The target is the flagellar FliJ protein from Exiguobacterium.

Target sequence: MNRLILERIMPIAEHEKEDAALEVRGFKARLETEMEKLYDLLLMYESLIKHQDEQSGNIDLLMSQYREKTREQVKRQIETQQLVVQQACNRYHASQERLLGKVVEEKKYVTLHEKVSMQEMTVAKLTEQQMMDELAVIHHGKGK

Starting minibinder sequence: MSEAEEWLLEGLQFLKYLLLYLVASEPVLSNDPDEPPVSLSEFRRADREADERIRRFRRRARRR

Co-folded model of the target and the binder:
Amino acid sequence: MNRLILERIMPIAEHEKEDAALEVRGFKARLETEMEKLYDLLLMYESLIKHQDEQSGNIDLLMSQYREKTREQVKRQIETQQLVVQQACNRYHASQERLLGKVVEEKKYVTLHEKVSMQEMTVAKLTEQQMMDELAVIHHGKGK
Amino acid sequence: MSEAEEWLLEGLQFLKYLLLYLVASEPVLSNDPDEPPVSLSEFRRADREADERIRRFRRRARRR
């Protein structure tokens, strides 16, 4: 593996990291949206509890049964939405793990590129020194 | 406190936990170990907001 090959691979790894980062932001936004929906449902349920507490006096049985049925419908919606939120949370967590993997992979190529580049610079300096030493010998032998 | 109110408070606590998780997870990618997490102020704000909403609900439930 030489420096030129690394320089072609590194933009691909950077692009994949950037894509994974966008994915994390998307799953975060989705999780936040689903949490807002759950909060709204919880507020609705709170309102229905409040109306139950304010109902005193001569309420017929059918009206009481309707109100209880409505609360049960909202409760089931909350239960369903809690599962949707949990799924969104799991997806967000998984996307963070994928991003971490891409960050680690990119860092490996960056580190290796730096190592290879420094090795090439060291060899180039040694080669230049050998050439200068050879030129000095040539000048010494020709001129005096 | 009624079963319905207890169940409602559990749902709100679930949301509080998720808000704290969201705030805490954002600094995972920071490269500066000496810098506080970028979202520290958001973490504290989200924590206070969740606690205030739970407190308001508990206060209303007890007034009945």
């Amino acid at each position: 593996m030489n420096r030129l090959i690394l320089e072609r691979i590194m933009p691909i790894a950077e692009h994949e990291k950037e894509d994974a980062a966008l994915e994390v932001r998307g799953f975060k936004a989705r999780l936040e949206t689903e949490m807002e929906k759950l909060y709204d449902l919880l507020l609705m349920y709170e309102s229905l509890i409040k109306h139950q507490d304010e109902q005193s006096g001569n309420i017929d049985l059918l009206m009481s049964q309707y109100r209880e049925k409505t609360r049960e419908q909202v409760k089931r919606q909350i239960e369903t939405q809690q599962l949707v939120v949990q799924q969104a949370c799991n997806r967000y967590h998984a996307s963070q793990e994928r991003l971490l993997g891409k960050v680690v992979e990119e860092k490996k190529y960056v580190t290796l590129h730096e190592k290879v580049s420094m090795q090439e610079m060291t060899v180039a300096k040694l080669t230049e020194q050998q050439m200068m030493d050879e030129l000095a010998v040539i000048h010494h032998g020709k001129g005096k | 406190m009624s079963e319905a109110e207890e169940w409602l408070l559990e749902g709100l606590q679930f949301l509080k936990y998720l808000l704290l998780y969201l705030v805490a997870s954002e600094p995972v990618l920071s490269n500066d170990p000496d810098e506080p997490p970028v979202s520290l102020s958001e973490f504290r704000r989200a924590d206070r907001e969740a606690d205030e909403r739970i407190r308001r609900f508990r206060r209303r439930a007890r007034r009945r």

Every structure and binding outcome here comes from computation rather than experiment.

## Design 1: Arg64

Once the binder has glutamine in place of Arg64, its predicted interaction with the target is about as strong as before. The arginine, last in the chain, forms a salt bridge with target Asp53, while glutamine finds no stable partner. That ion pair appears to contribute little, perhaps because chain ends tend to be mobile. The starting binder remains the current lead.

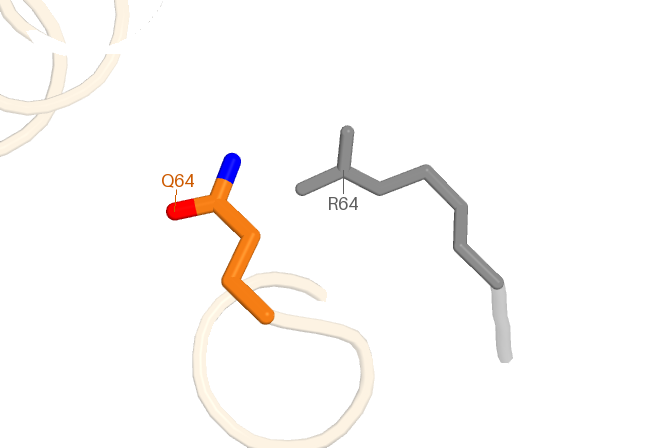
Glutamine (orange) in place of Arg64 (gray), with the old binder overlaid on the new pose and no target residue (blue in other close-ups) near enough to draw. These views use one predicted model apiece and draw its polar contacts as dashes; the discussion ignores those that don't recur across predictions.

## Design 2: Phe43 and Asp47

With arginine in place of Phe43 and tyrosine in place of Asp47, the binder's predicted grip is tighter than before. Neither position, both in its second helix, touches the target consistently before or after, and binder Leu22 loses contact with target Leu31. These contacts do not explain the gain, and neither change can be credited alone. Both carry forward into the current lead.

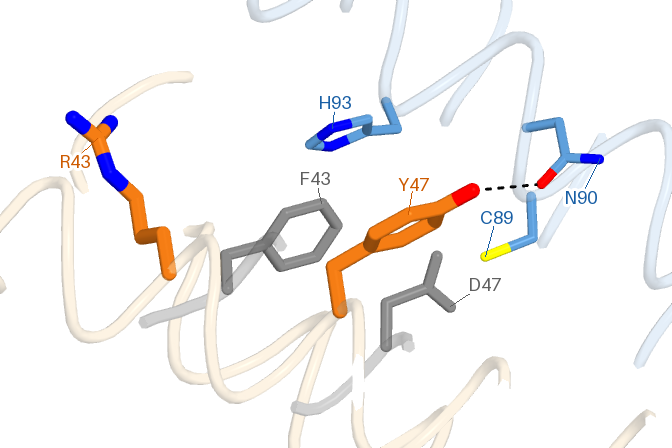
Arginine in place of Phe43 and tyrosine in place of Asp47 near target Cys89, Asn90 and His93, with the old binder overlaid on the new pose.

## Design 3: Ser25

The binder bearing histidine in place of Ser25 is predicted to stick far worse than the current lead. Serine, in the first helix, hydrogen-bonds to target Gln96; with histidine, the binder cannot be placed reliably on the target. The ring is probably too bulky for a site that suits a small hydroxyl. Serine stays.

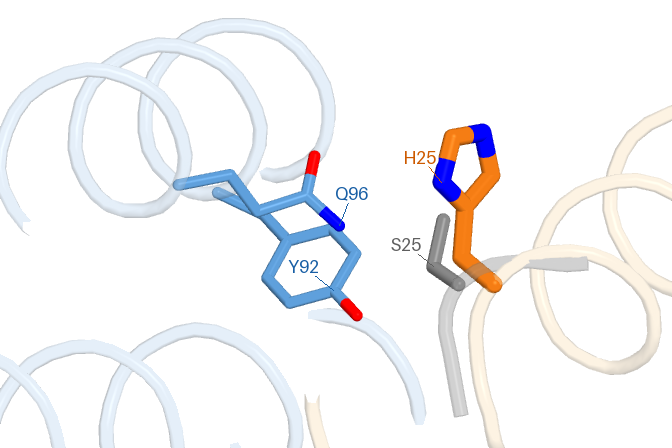
Histidine in place of Ser25, with target Tyr92 and Gln96.

## Design 4: Phe57

For predicted binding, lysine in place of Phe57 is detrimental. Neither side chain at this second-helix position holds a stable target contact in this comparison, but the binder shifts and its Leu22 regains target Leu31. Trading an aromatic ring for a flexible, charged chain may alter how the helices sit, though no direct contact accounts for the loss. The change is dropped.

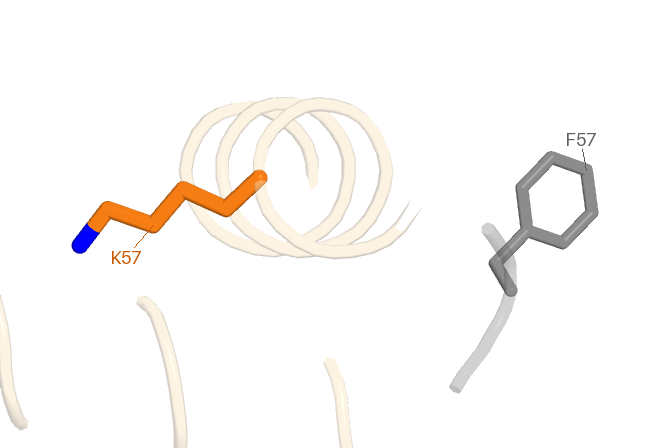
Lysine in place of Phe57, with the old binder overlaid on the new pose and no target residue near enough to draw.

## Design 5: Phe14

Once the first helix has methionine in place of Phe14, the modelled interaction is strengthened. Both side chains rest against target Leu38 and Gln82, and binder Leu12 loses target Leu42. No new partner explains the gain, but flexible methionine may fit the same space more comfortably than a rigid ring. This design becomes the current lead.

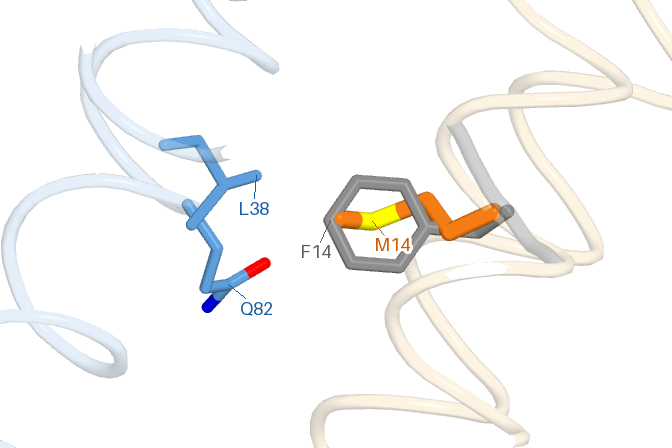
Methionine in place of Phe14, with target Leu38 and Gln82.

## Design 6: Phe57

With methionine in place of Phe57, the computed grip is far looser than before. In the current lead, the ring now lies against target Ile78 and Gln82; methionine keeps only Gln82. Binder Leu40 also loses target Leu100, while binder Met14 gains target Val85 and binder Ser25 switches its hydrogen bond from target Tyr92 to Gln96. Hydrophobicity alone seems unable to replace the ring, so phenylalanine stays.

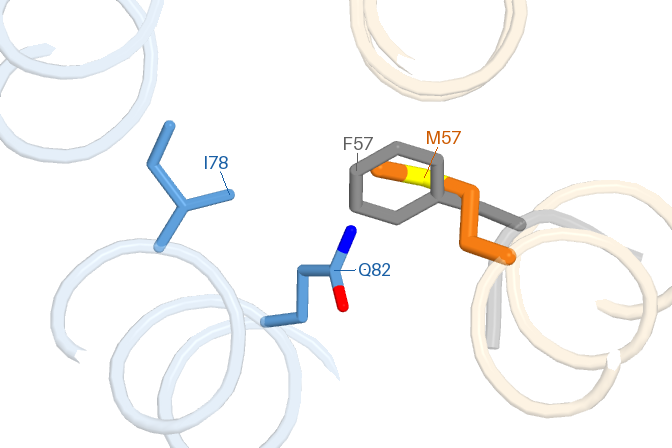
Methionine in place of Phe57, with target Ile78 and Gln82.

## Design 7: Leu29

The binder bearing methionine in place of Leu29 is expected to stick about as well as the current lead. Leucine, late in the first helix, touches target Val24, Lys28 and Tyr92, whereas methionine has no lasting partner. Binder Leu12 regains target Leu42, which may compensate, and binder Ser25 again trades target Tyr92 for Gln96. The change is not kept.

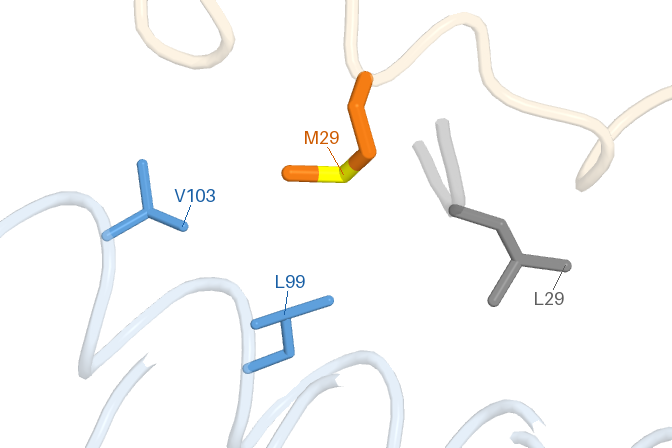
Methionine in place of Leu29 near target Leu99 and Val103, with the old binder overlaid on the new pose.

## Design 8: Ala50

For modelled binding, tyrosine in place of Ala50 is beneficial. Alanine makes no stable contact from the second helix, but tyrosine reaches target Cys89, plausibly filling a gap. Binder Trp7, Leu12 and Leu18 gain target Glu79, Leu42 and Leu31, respectively, although binder Leu22, Ser25 and Phe57 give up some contact. This design becomes the current lead.

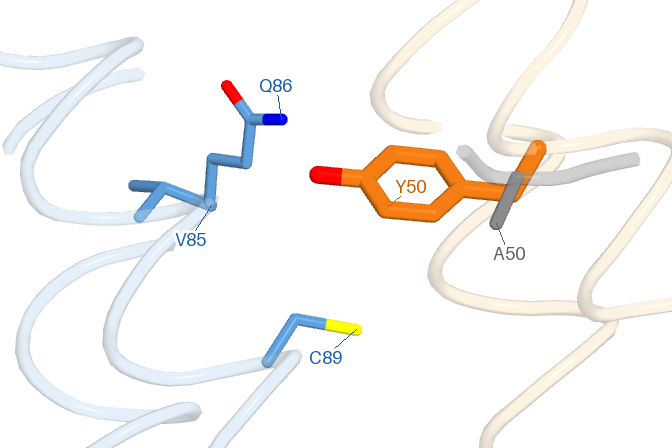
Tyrosine in place of Ala50, with target Val85, Gln86 and Cys89.

## Design 9: Ala4

Once the binder has glycine in place of Ala4, the predicted interaction is severely undermined. Alanine's methyl group nestles against target Tyr45 and Ile49, which glycine only grazes, and contacts fall away as far off as binder Val28 and Arg43. Glycine probably both removes a snug fit and loosens the start of the first helix. Alanine stays.

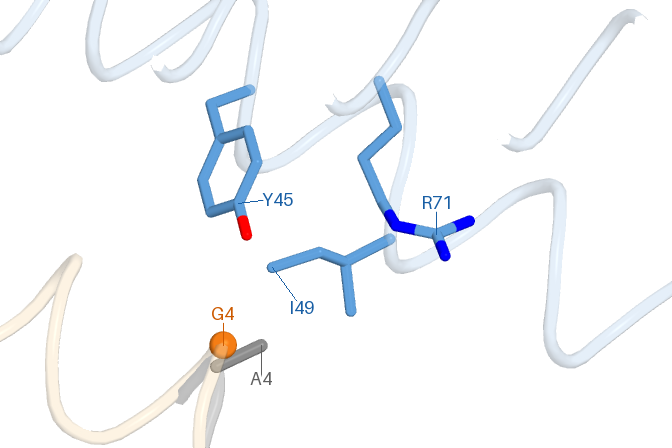
Glycine in place of Ala4, with target Tyr45, Ile49 and Arg71.

## Design 10: Arg58

With glutamine in place of Arg58, the predicted grip is looser than before. From the second helix, arginine hydrogen-bonds to target Gln82 and Gln86, while glutamine reaches only Gln82. Arginine's length and branched hydrogen-bond donor group likely suit it to bridging these amides. The current lead is unchanged.

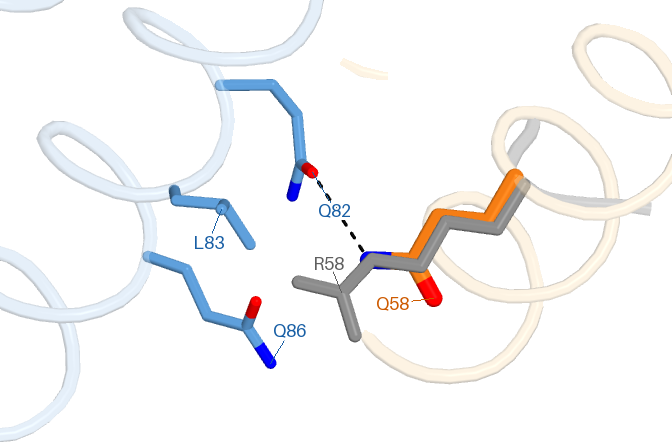
Glutamine in place of Arg58, with target Gln82, Leu83 and Gln86.

## Design 11: Trp7

The binder bearing leucine in place of Trp7 is predicted to stick far worse than the current lead. Tryptophan, early in the first helix, spans target Tyr45, Lys75, Ile78 and Glu79; the leucine variant yields no trustworthy bound arrangement. The broad indole appears to be an anchor that a smaller aliphatic group cannot replace, and it is retained.

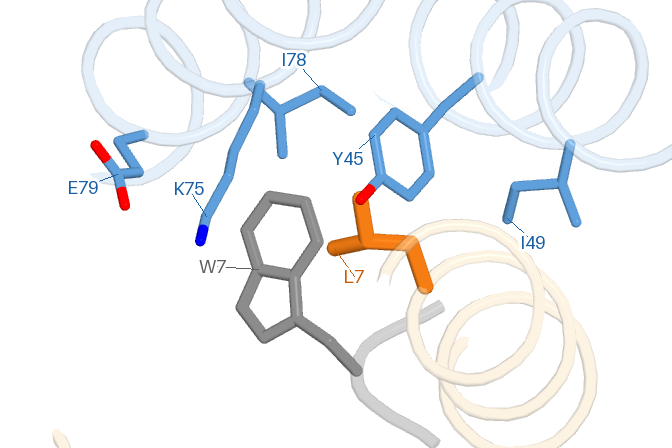
Leucine in place of Trp7 near target Tyr45, Ile49, Lys75, Ile78 and Glu79, with the variant overlaid on the earlier pose.

## Design 12: Val28 and Ala61

For computed binding, phenylalanine in place of Val28 together with glutamine in place of Ala61 is detrimental. In the first helix, phenylalanine keeps valine's contacts with target Gln96 and Leu100 and adds Leu99. In the second, glutamine hydrogen-bonds to target Glu79, which alanine only brushes, while binder Trp7 loses that partner. Disturbing Trp7 may outweigh the gains, but the effects of the two changes cannot be separated. Both are dropped.

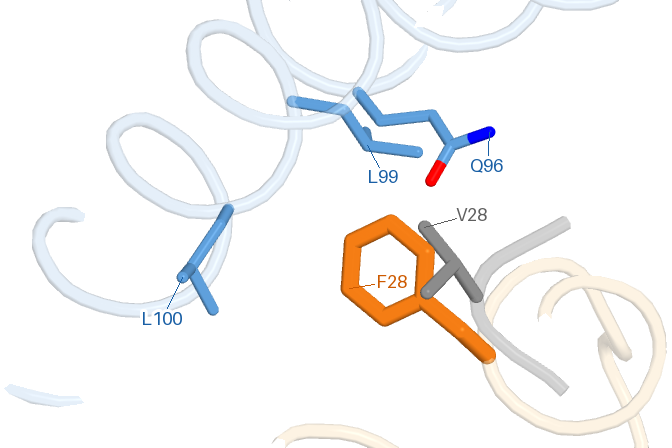
Phenylalanine in place of Val28, with target Gln96, Leu99 and Leu100.

## Design 13: Leu15

Once the first helix has valine in place of Leu15, the predicted interaction is roughly preserved. Leucine covers target Met35, Leu38, Tyr39 and Leu42, while the shorter valine keeps only Leu38. Binder Tyr21 gains packing against target His93, but the contacts do not fully explain the tolerance; nearby binder leucines may cover enough of this hydrophobic patch. Leucine stays.

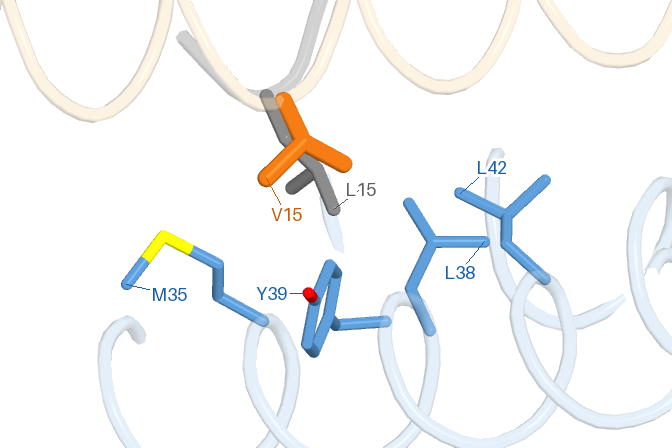
Valine in place of Leu15, with target Met35, Leu38, Tyr39 and Leu42.

## Design 14: Phe57

With methionine in place of Phe57, now alongside binder Tyr50, the modelled grip is far looser than before. Both residues touch target Gln82. Tyr50 gains target Gln86, but binder Leu18 and Leu40 lose target Leu31 and Leu100, and binder Arg58 loses its hydrogen bond to target Gln82. Taken with the earlier changes here, this suggests that the ring helps position the helices. Phenylalanine is kept.

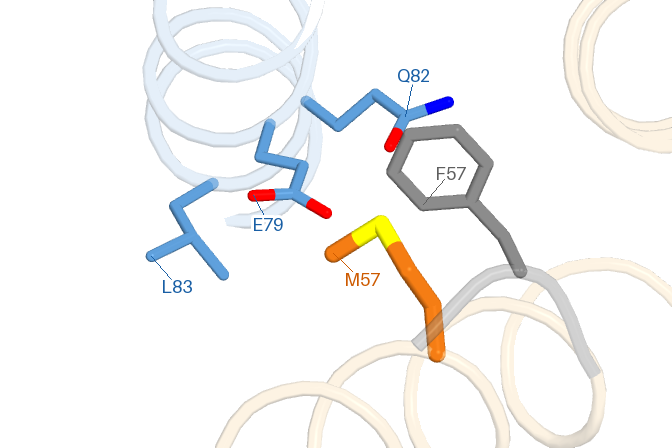
Methionine in place of Phe57 near target Glu79, Gln82 and Leu83, with the old binder overlaid on the new pose.

## Design 15: Pro33

The binder bearing leucine in place of Pro33 is expected to stick far worse than the current lead. Proline, in the loop between the helices, has no regular target partner. Leucine reaches target Val24, but binder Arg43 lets go of target Gln96. Proline's rigidity may shape the loop in a way that matters more than the added contact. The change is discarded.

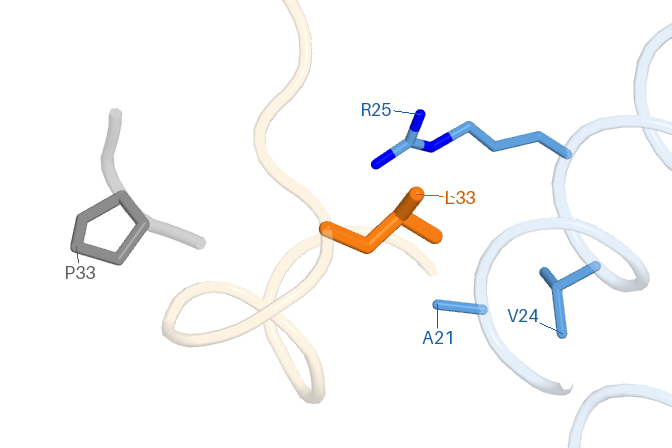
Leucine in place of Pro33 near target Ala21, Val24 and Arg25, with the old binder overlaid on the new pose.

## Design 16: Gly11

For predicted binding, threonine in place of Gly11 is essentially neutral. Glycine, in the first helix, hardly reaches target Leu42, while threonine sits against it. Among other adjustments, binder Leu12 loses target Tyr39 and Leu42, and binder Arg58 gains target Leu83 and the Glu79 backbone. The extra bulk seems merely to redistribute contacts, and glycine stays.

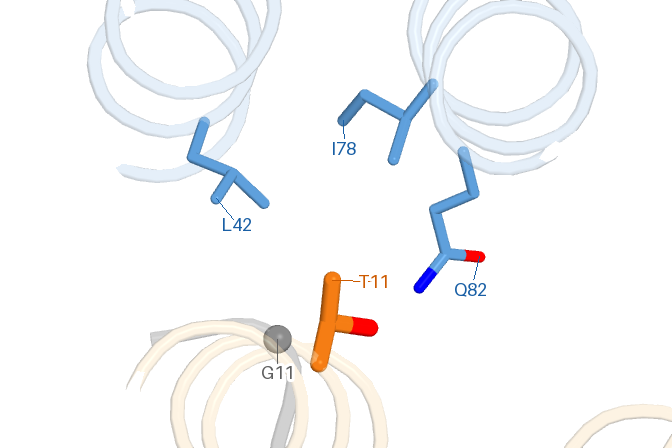
Threonine in place of Gly11, with target Leu42, Ile78 and Gln82.

## Design 17: Leu29

Once the binder has tyrosine in place of Leu29, the computed interaction is greatly undermined. Tyrosine keeps leucine's contacts with target Val24 and Lys28 and adds Arg25, which also pairs with binder Asp32. However, the binder shifts, and its Leu18, Ser25 and Val28 lose packing against target Leu31, Tyr92 and Gln96. Since methionine is tolerated here, the rigid ring may be levering the helix out of position. Leucine is retained.

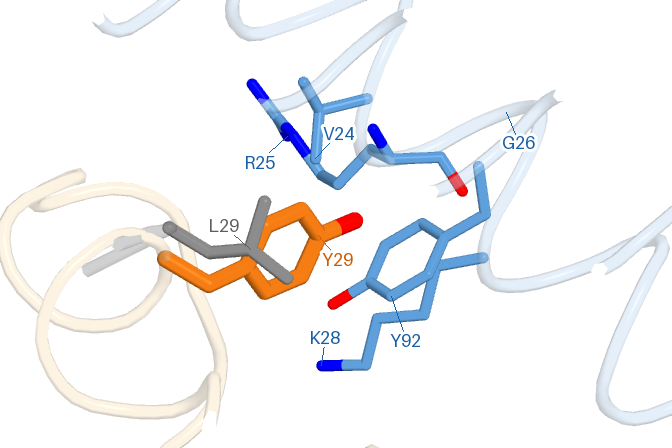
Tyrosine in place of Leu29, with target Val24, Arg25, Gly26, Lys28 and Tyr92.

## Design 18: Arg44

With asparagine in place of Arg44, the predicted grip is not appreciably tighter or looser than before. Arginine has no stable target partner at this second-helix position, and asparagine only skims target His93. Binder Phe57 and Ala61 gain contacts while binder Trp7 and Arg43 lose some, apparently evening out. The current lead stands.

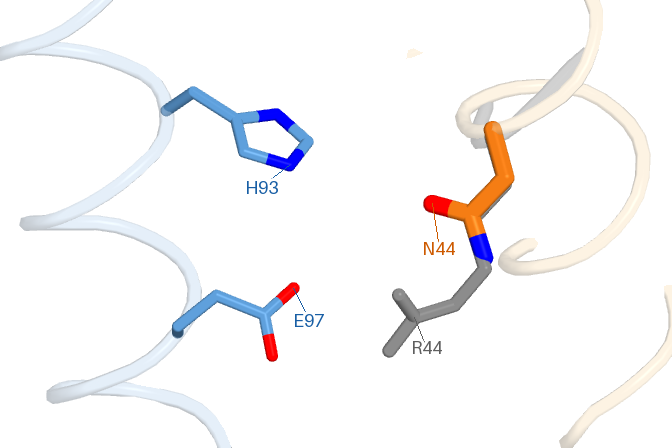
Asparagine in place of Arg44, with target His93 and Glu97.

## Overall result

Design 8 is the best, with a confidently modelled interface and far better predicted binding than the start. It carries methionine in place of Phe14, arginine in place of Phe43, tyrosine in place of Asp47 and tyrosine in place of Ala50.

Final sequence: MSEAEEWLLEGLQMLKYLLLYLVASEPVLSNDPDEPPVSLSERRRAYREYDERIRRFRRRARRR

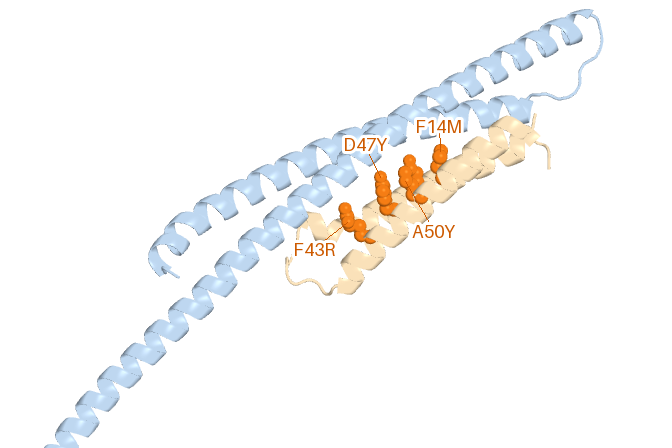
The whole final complex, with the target pale blue, the binder pale orange and side chains that differ from the start as orange spheres.

## What the predictions favor

Along the binder's first helix, the predictions favor Ala4's small methyl group and Trp7's broad ring around target Tyr45. Leucines at 8, 12, 15, 18, 19 and 22 cover the hydrophobic strip around target Met35 and Leu42, and flexible methionine is preferred to phenylalanine at 14. Further along, binder Tyr21 and the small Ser25 hydrogen-bond to target Gln96, and binder Glu26 pairs with target Lys28.

On the second helix, they favor aromatic rings and long hydrogen-bond donors. In the final model, binder Arg43 engages target His93, Gln96 and Glu97, and binder Tyr47 meets target Cys89, Asn90 and His93, although neither has these contacts when first introduced. Binder Tyr50 covers target Cys89, Phe57 rests on target Gln82, and Arg58 bridges target Gln82 and Gln86.

The binder tolerates threonine at 11, valine at 15, methionine at 29, asparagine at 44 and glutamine at 64, each without predicted benefit. The predictions disfavor shrinking Ala4, Trp7 or Arg58, putting rings at 25 or 29, removing the ring at 57, and replacing the loop's Pro33. An added contact appears worthwhile only when the rest of the binder stays well seated.